Minibinder variants against a bacterial AdoMet activation domain-containing protein

Target sequence: MFGPVEQIENFTVKFDEKRILRLIGYKKRPTEIKEPIKSLITEEKKKLDYLLHPASIYTIVAYDETNKHPVFKDAEKVAICICTIGPELEREIKELMEKNEMTRALILDALGSEAAEEVAIQSDRILAEKARDMNLWPSKRFSPGYAKWDIKEQRFIFRMLPAADIGIRLTESCMMVPRKSVSFRINFYKEQKLSTRKHSPKVS

Starting binder, 75 residues: MRELEKKKKLLRSLGKQFKRNSRKYPELAKRTYELFRNNSIDIKEEVSKMPPSEDVDEFIEEIDRVIEKIEKKLQ

The site centres on a largely helical stretch of the target, where nonpolar M97, M102, A105 and L106 lie among polar K94, E98, N100 and T103. The binder meets it with helices 1 and 2, while their connecting loop reaches target I24, P36 and I37. All structures and binding changes here are computed, not measured. Each design is made from and compared with the best so far, called the working design.

K30R+D42S leaves computed binding about level and is not kept. Binder position 30, in helix 2, has no lasting target contact with either residue. Further along, serine gives up the salt bridges from D42 to target K94 and R179, while binder R31 gains a hydrogen bond to target S113. The bridges appear dispensable in this combination.

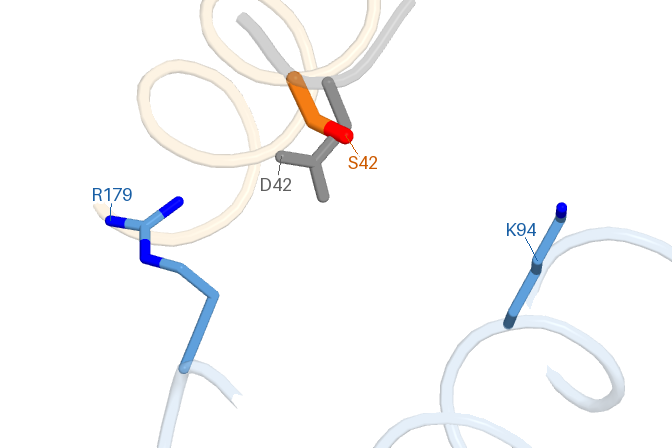
D42S beside target K94 and R179, with the old side chain gray, the new one orange and target residues blue. These views use one predicted model apiece and draw its polar contacts as dashes; only those that persist from model to model count as bonds in the text.

Q17W underperforms in silico. In helix 1, glutamine hydrogen-bonds to the backbone of target M97 and rests against N100 and M102. Tryptophan lies over target M102, T103 and L106 instead, and binder F18 and N21 lose contact with M102. The added nonpolar surface probably fails to repay the lost backbone bond, and Q17 stays.

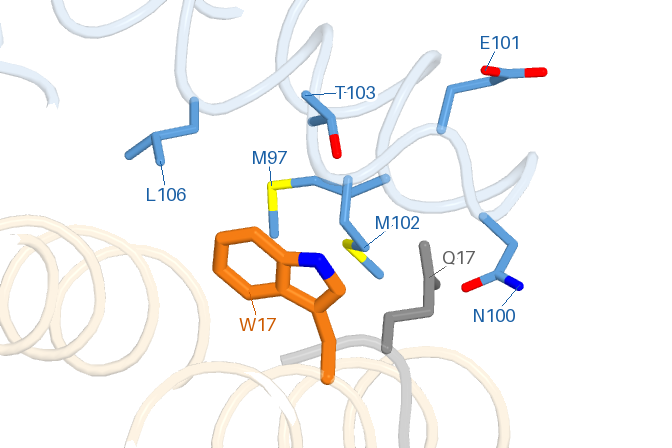
Q17W with target M97, N100, M102, T103 and L106.

With N39R, computed binding goes up. The helix 2 asparagine reaches only target M97, whereas arginine also lies along K94 and forms a salt bridge with E98. Its greater reach plausibly suits this partly nonpolar, partly charged surface. N39R enters the working design.

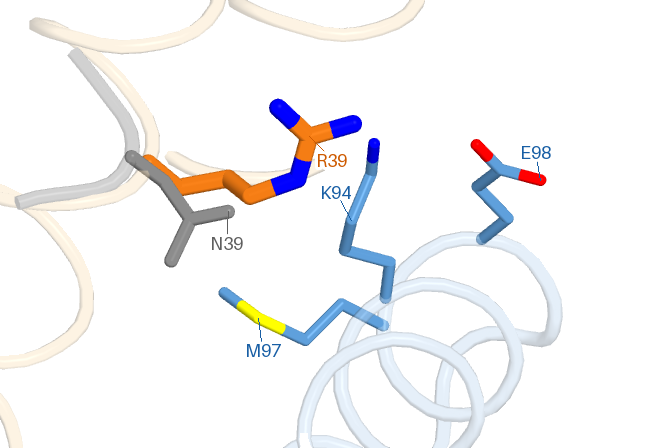
N39R with target K94, M97 and E98.

E27D makes no clear difference in silico. The shorter acid in the binder loop still touches target Y26 but no longer hydrogen-bonds to it, suggesting that this bond contributes little. E27 remains.

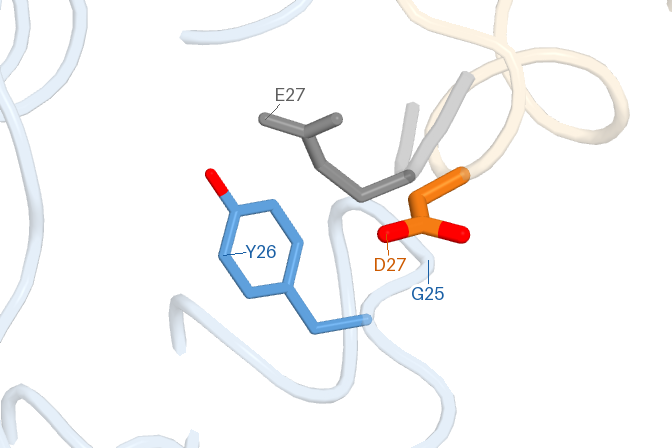
E27D beside target G25 and Y26.

Computed binding goes down with N21W. The helix 1 side chain still meets target M102 but loses its hydrogen bond to T103. Binder Y25 also comes away from target P36 and T103, and binder T32 from target L106. The bulky indole seems to disturb a spot that fits a small amide, and it is dropped.

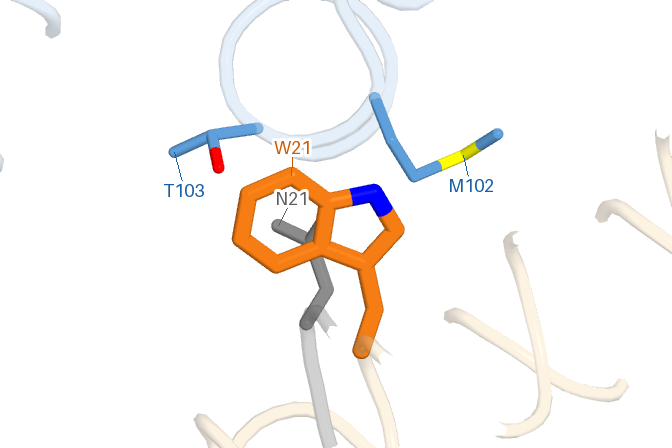
N21W with target M102 and T103.

F18A outperforms the working design in silico and is carried forward. Both side chains only graze target M102 from helix 1. Elsewhere, binder L10 gains contact with target E98 and binder L28 with target Y26, while binder N21 and T32 lose target M102 and L106, respectively. Removing the ring may let the binder settle differently, though the contacts at position 18 do not explain the gain.

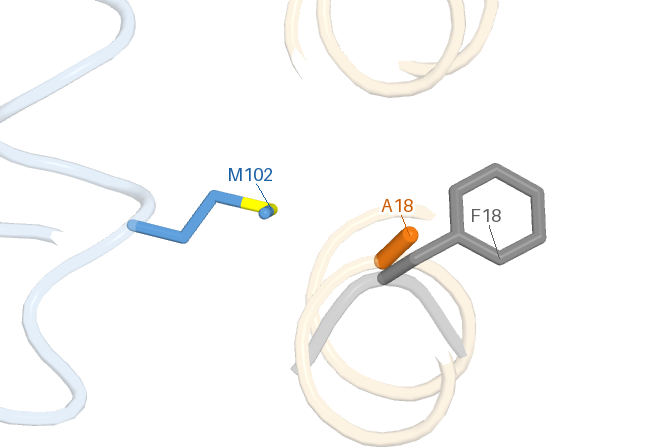
F18A near target M102.

A18Y sends computed binding down, so alanine stays. Tyrosine hardly reaches target M102, and new contacts from binder N21 to target M102 and binder R31 to target A110 do not compensate. With both phenylalanine and tyrosine behind alanine, aromatic bulk looks unfavorable here.

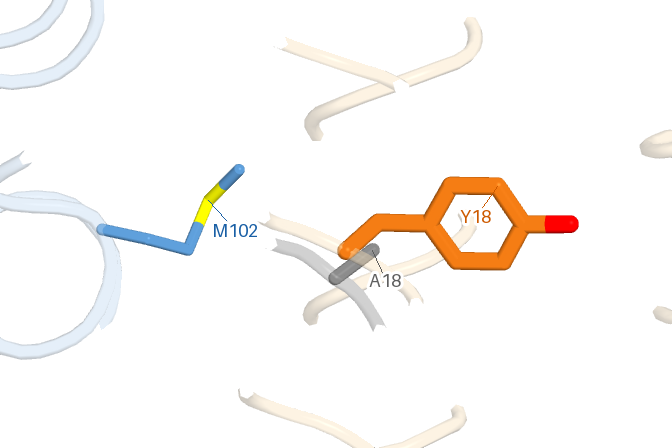
A18Y near target M102.

L35M+R39K performs about like the working design in silico and is set aside. In helix 2, methionine covers the same target residues as leucine: M97, A105, L106 and D109. Lysine retains target M97 but loses the K94 contact and the E98 salt bridge. Either that bridge is not essential or other changes offset it, such as a new hydrogen bond from binder Q17 to the target E101 backbone.

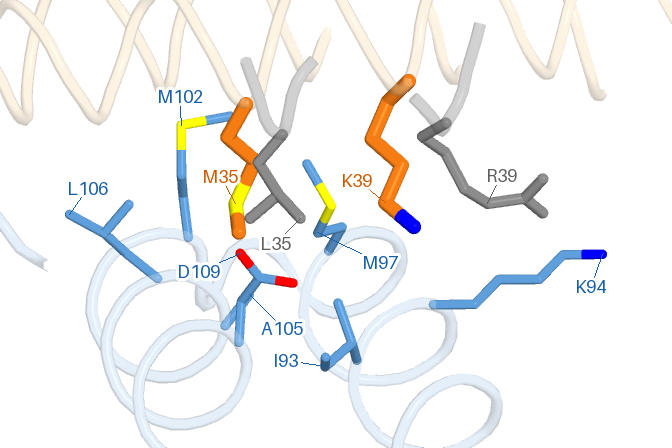
L35M+R39K with target K94, M97, A105, L106 and D109.

For L28Y, computed binding holds steady. The loop leucine sits against target I24, Y26 and L106, and tyrosine adds I37. Binder E45 also gains a salt bridge to target R169. These additions bring no clear predicted benefit, and the substitution is not retained.

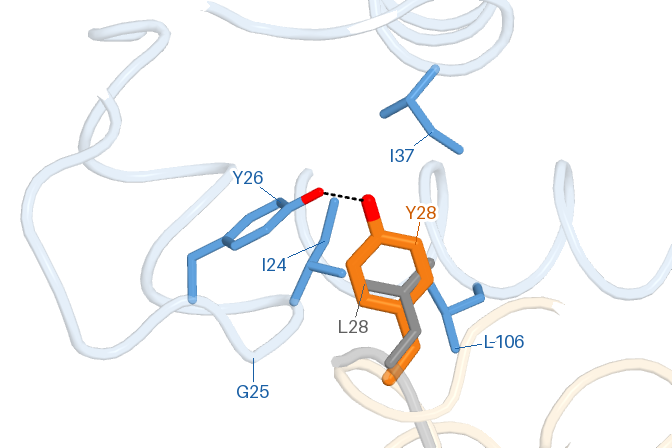
L28Y among target I24, Y26, I37 and L106.

I41N is about neutral in silico. Isoleucine in helix 2 only brushes target R179, and asparagine has no persistent contact, as fits a position at the margin of the interface. I41 stays.

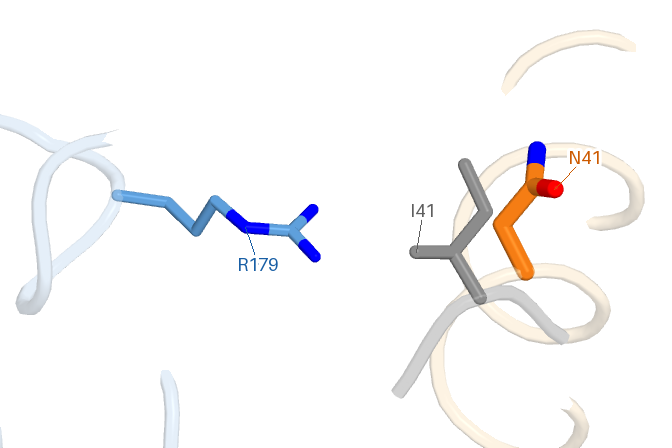
I41N near target R179.

R39Y leaves computed binding essentially unchanged, so arginine remains. Tyrosine trades target K94 and the E98 salt bridge for I93 while keeping M97. Binder L14, Q17 and L28 add contacts with target M102, the E101 backbone and G25, respectively. Alongside the asparagine and lysine results, this suggests that reach matters more than charge at position 39.

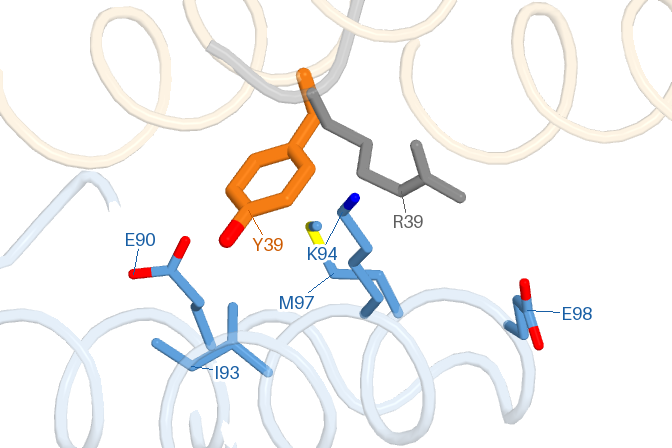
R39Y with target I93, K94, M97 and E98.

Y25F+T32K underperforms in silico and is discarded. Without its hydroxyl, binder loop residue 25 keeps target P36 and I37 but loses T103. In helix 2, T32 only skims target M102 and L106, whereas lysine lies against T103 and L106 and hydrogen-bonds to T103. The missing hydroxyl or a charge beside nonpolar surface could be responsible, and the pair does not separate them.

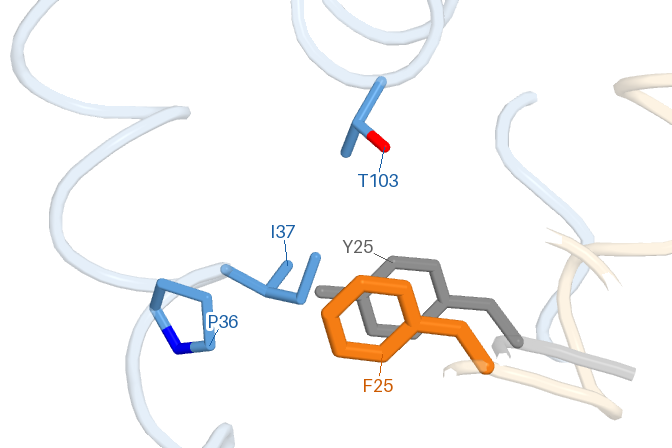
Y25F with target P36, I37 and T103.

With L14Y+Q17R, computed binding goes down sharply, and neither helix 1 substitution is kept. Tyrosine touches target M97 as leucine does. Arginine retains only target N100, losing glutamine's contact with M102 and its hydrogen bonds to the M97 and M102 backbone. Binder R20 also loses its hydrogen bond to target N100, and binder R39 its bridge to target E98. The lost backbone bonds are a likely cause, echoing Q17W, but L14Y may contribute.

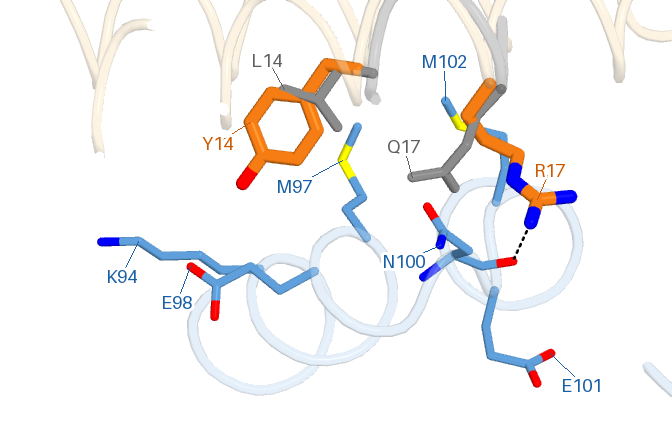
L14Y+Q17R with target M97, E98, N100 and M102.

L28F+T32Y outperforms the working design in silico, and both substitutions are carried forward. In the loop, phenylalanine keeps target I24 and Y26, adds G25 and I37, and leaves L106. Tyrosine fills out threonine's marginal contacts, covering target M102, T103 and L106 and hydrogen-bonding to T103. Binder E45 gains a bridge to target R169, while binder L35 loses target M97. The rings plausibly cover neighboring nonpolar patches, but neither is tested alone, so the credit belongs to the pair.

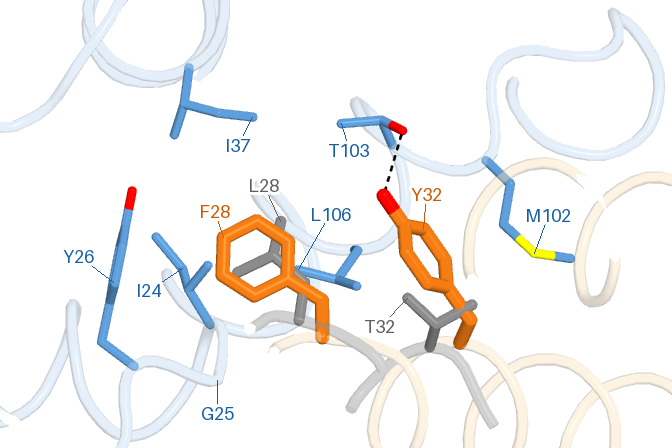
L28F+T32Y with target I24, G25, Y26, I37, M102, T103 and L106.

On this new background, I41N again has little effect on computed binding and is left out. Both side chains make only glancing contact with target R179, so polarity here seems to matter little.

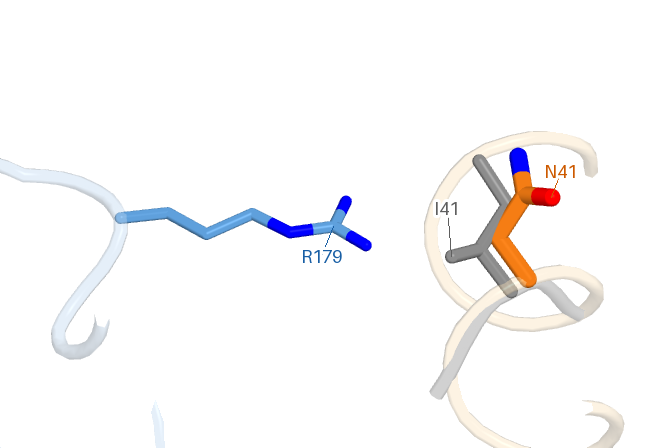
I41N beside target R179.

N38D roughly ties with the working design in silico. The helix 2 asparagine leans on target R179 and shares a backbone hydrogen bond with it. Aspartate scarcely reaches that arginine despite its opposite charge, while binder Y25 gains contact with target P36. No salt bridge appears, and N38 stays.

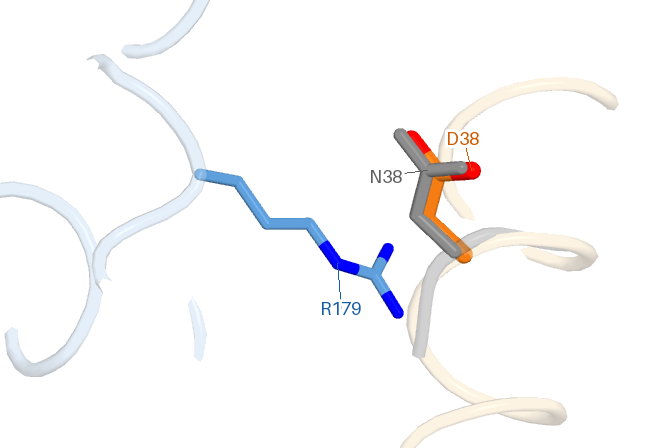
N38D beside target R179.

Computed binding is much the same with L11F+D42E, which is not adopted. Binder position 11 in helix 1 has no stable target contact before or after. Glutamate at 42 keeps the bridge to target K94 but not to R179. Binder N38 also loses contact with target R179, and binder E45 its bridge to target R169. This charged edge again appears tolerant.

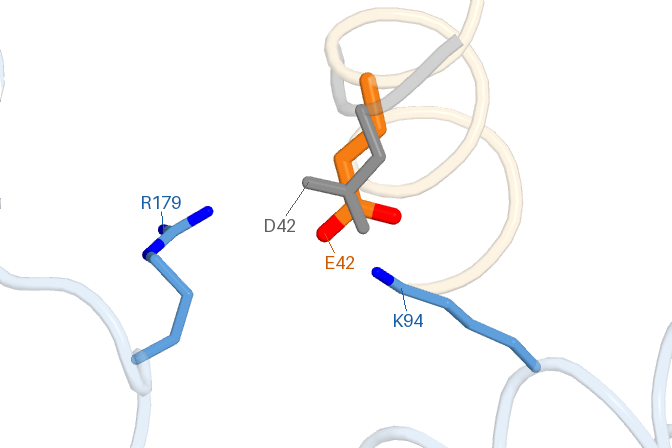
D42E with target K94 and R179.

L35F underperforms in silico, so leucine stays. The ring keeps target A105, L106 and D109 and adds I93, M97 and M102, while binder S13 and Q17 gain hydrogen bonds to target N100. However, binder N21 loses its bond to target T103, and binder F28 and R31 lose target I24 and L106, respectively. Since methionine is tolerated here alongside R39K, the rigid, wider ring may be pushing its neighbors out of place.

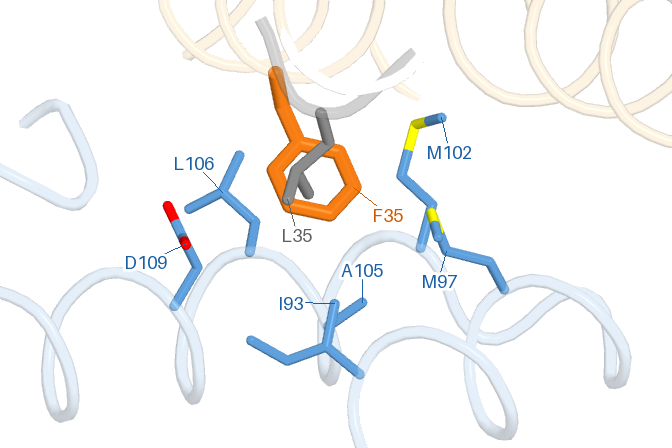
L35F among target I93, M97, M102, A105, L106 and D109.

The best design overall is F18A+L28F+T32Y+N39R. It far outperforms the start in silico, and its interface is predicted with confidence.

Final sequence: MRELEKKKKLLRSLGKQAKRNSRKYPEFAKRYYELFRNRSIDIKEEVSKMPPSEDVDEFIEEIDRVIEKIEKKLQ

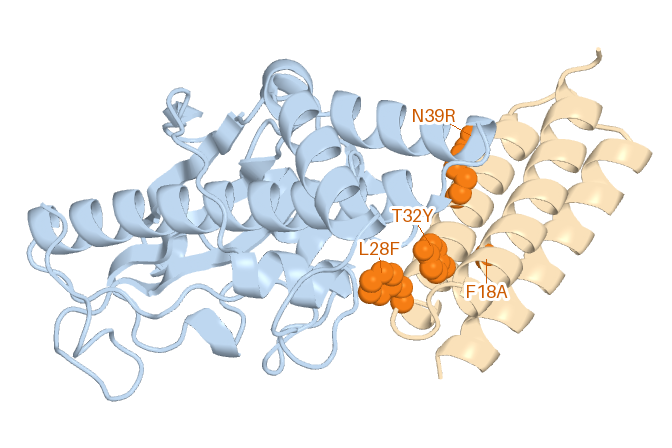
The final complex, with the target pale blue, the binder pale orange and the side chains of F18A+L28F+T32Y+N39R as orange spheres.

The predictions favor a binder that covers the target's nonpolar surface while keeping well-placed hydrogen bonds. In helix 1, that means L14 against target M97, glutamine at 17 bonding to the target M97 and M102 backbone, asparagine at 21 bonding to target T103, and a small residue at 18. Around the loop, they favor aromatic F28 and Y32 together, spanning target I24, Y26, I37, M102, T103 and L106, with binder Y25 retained. In helix 2, they favor an aliphatic side chain at 35 over target A105 and L106, and a long one at 39 reaching across target M97.

Binder positions 27, 38, 41 and 42 tolerate the substitutions tried. The predictions argue against tryptophan at 17 or 21, aromatic rings at 18 or 35, Y25F+T32K and especially L14Y+Q17R. A larger side chain tends to lower computed binding when it comes at the expense of the hydrogen bonds made by binder Q17 or N21.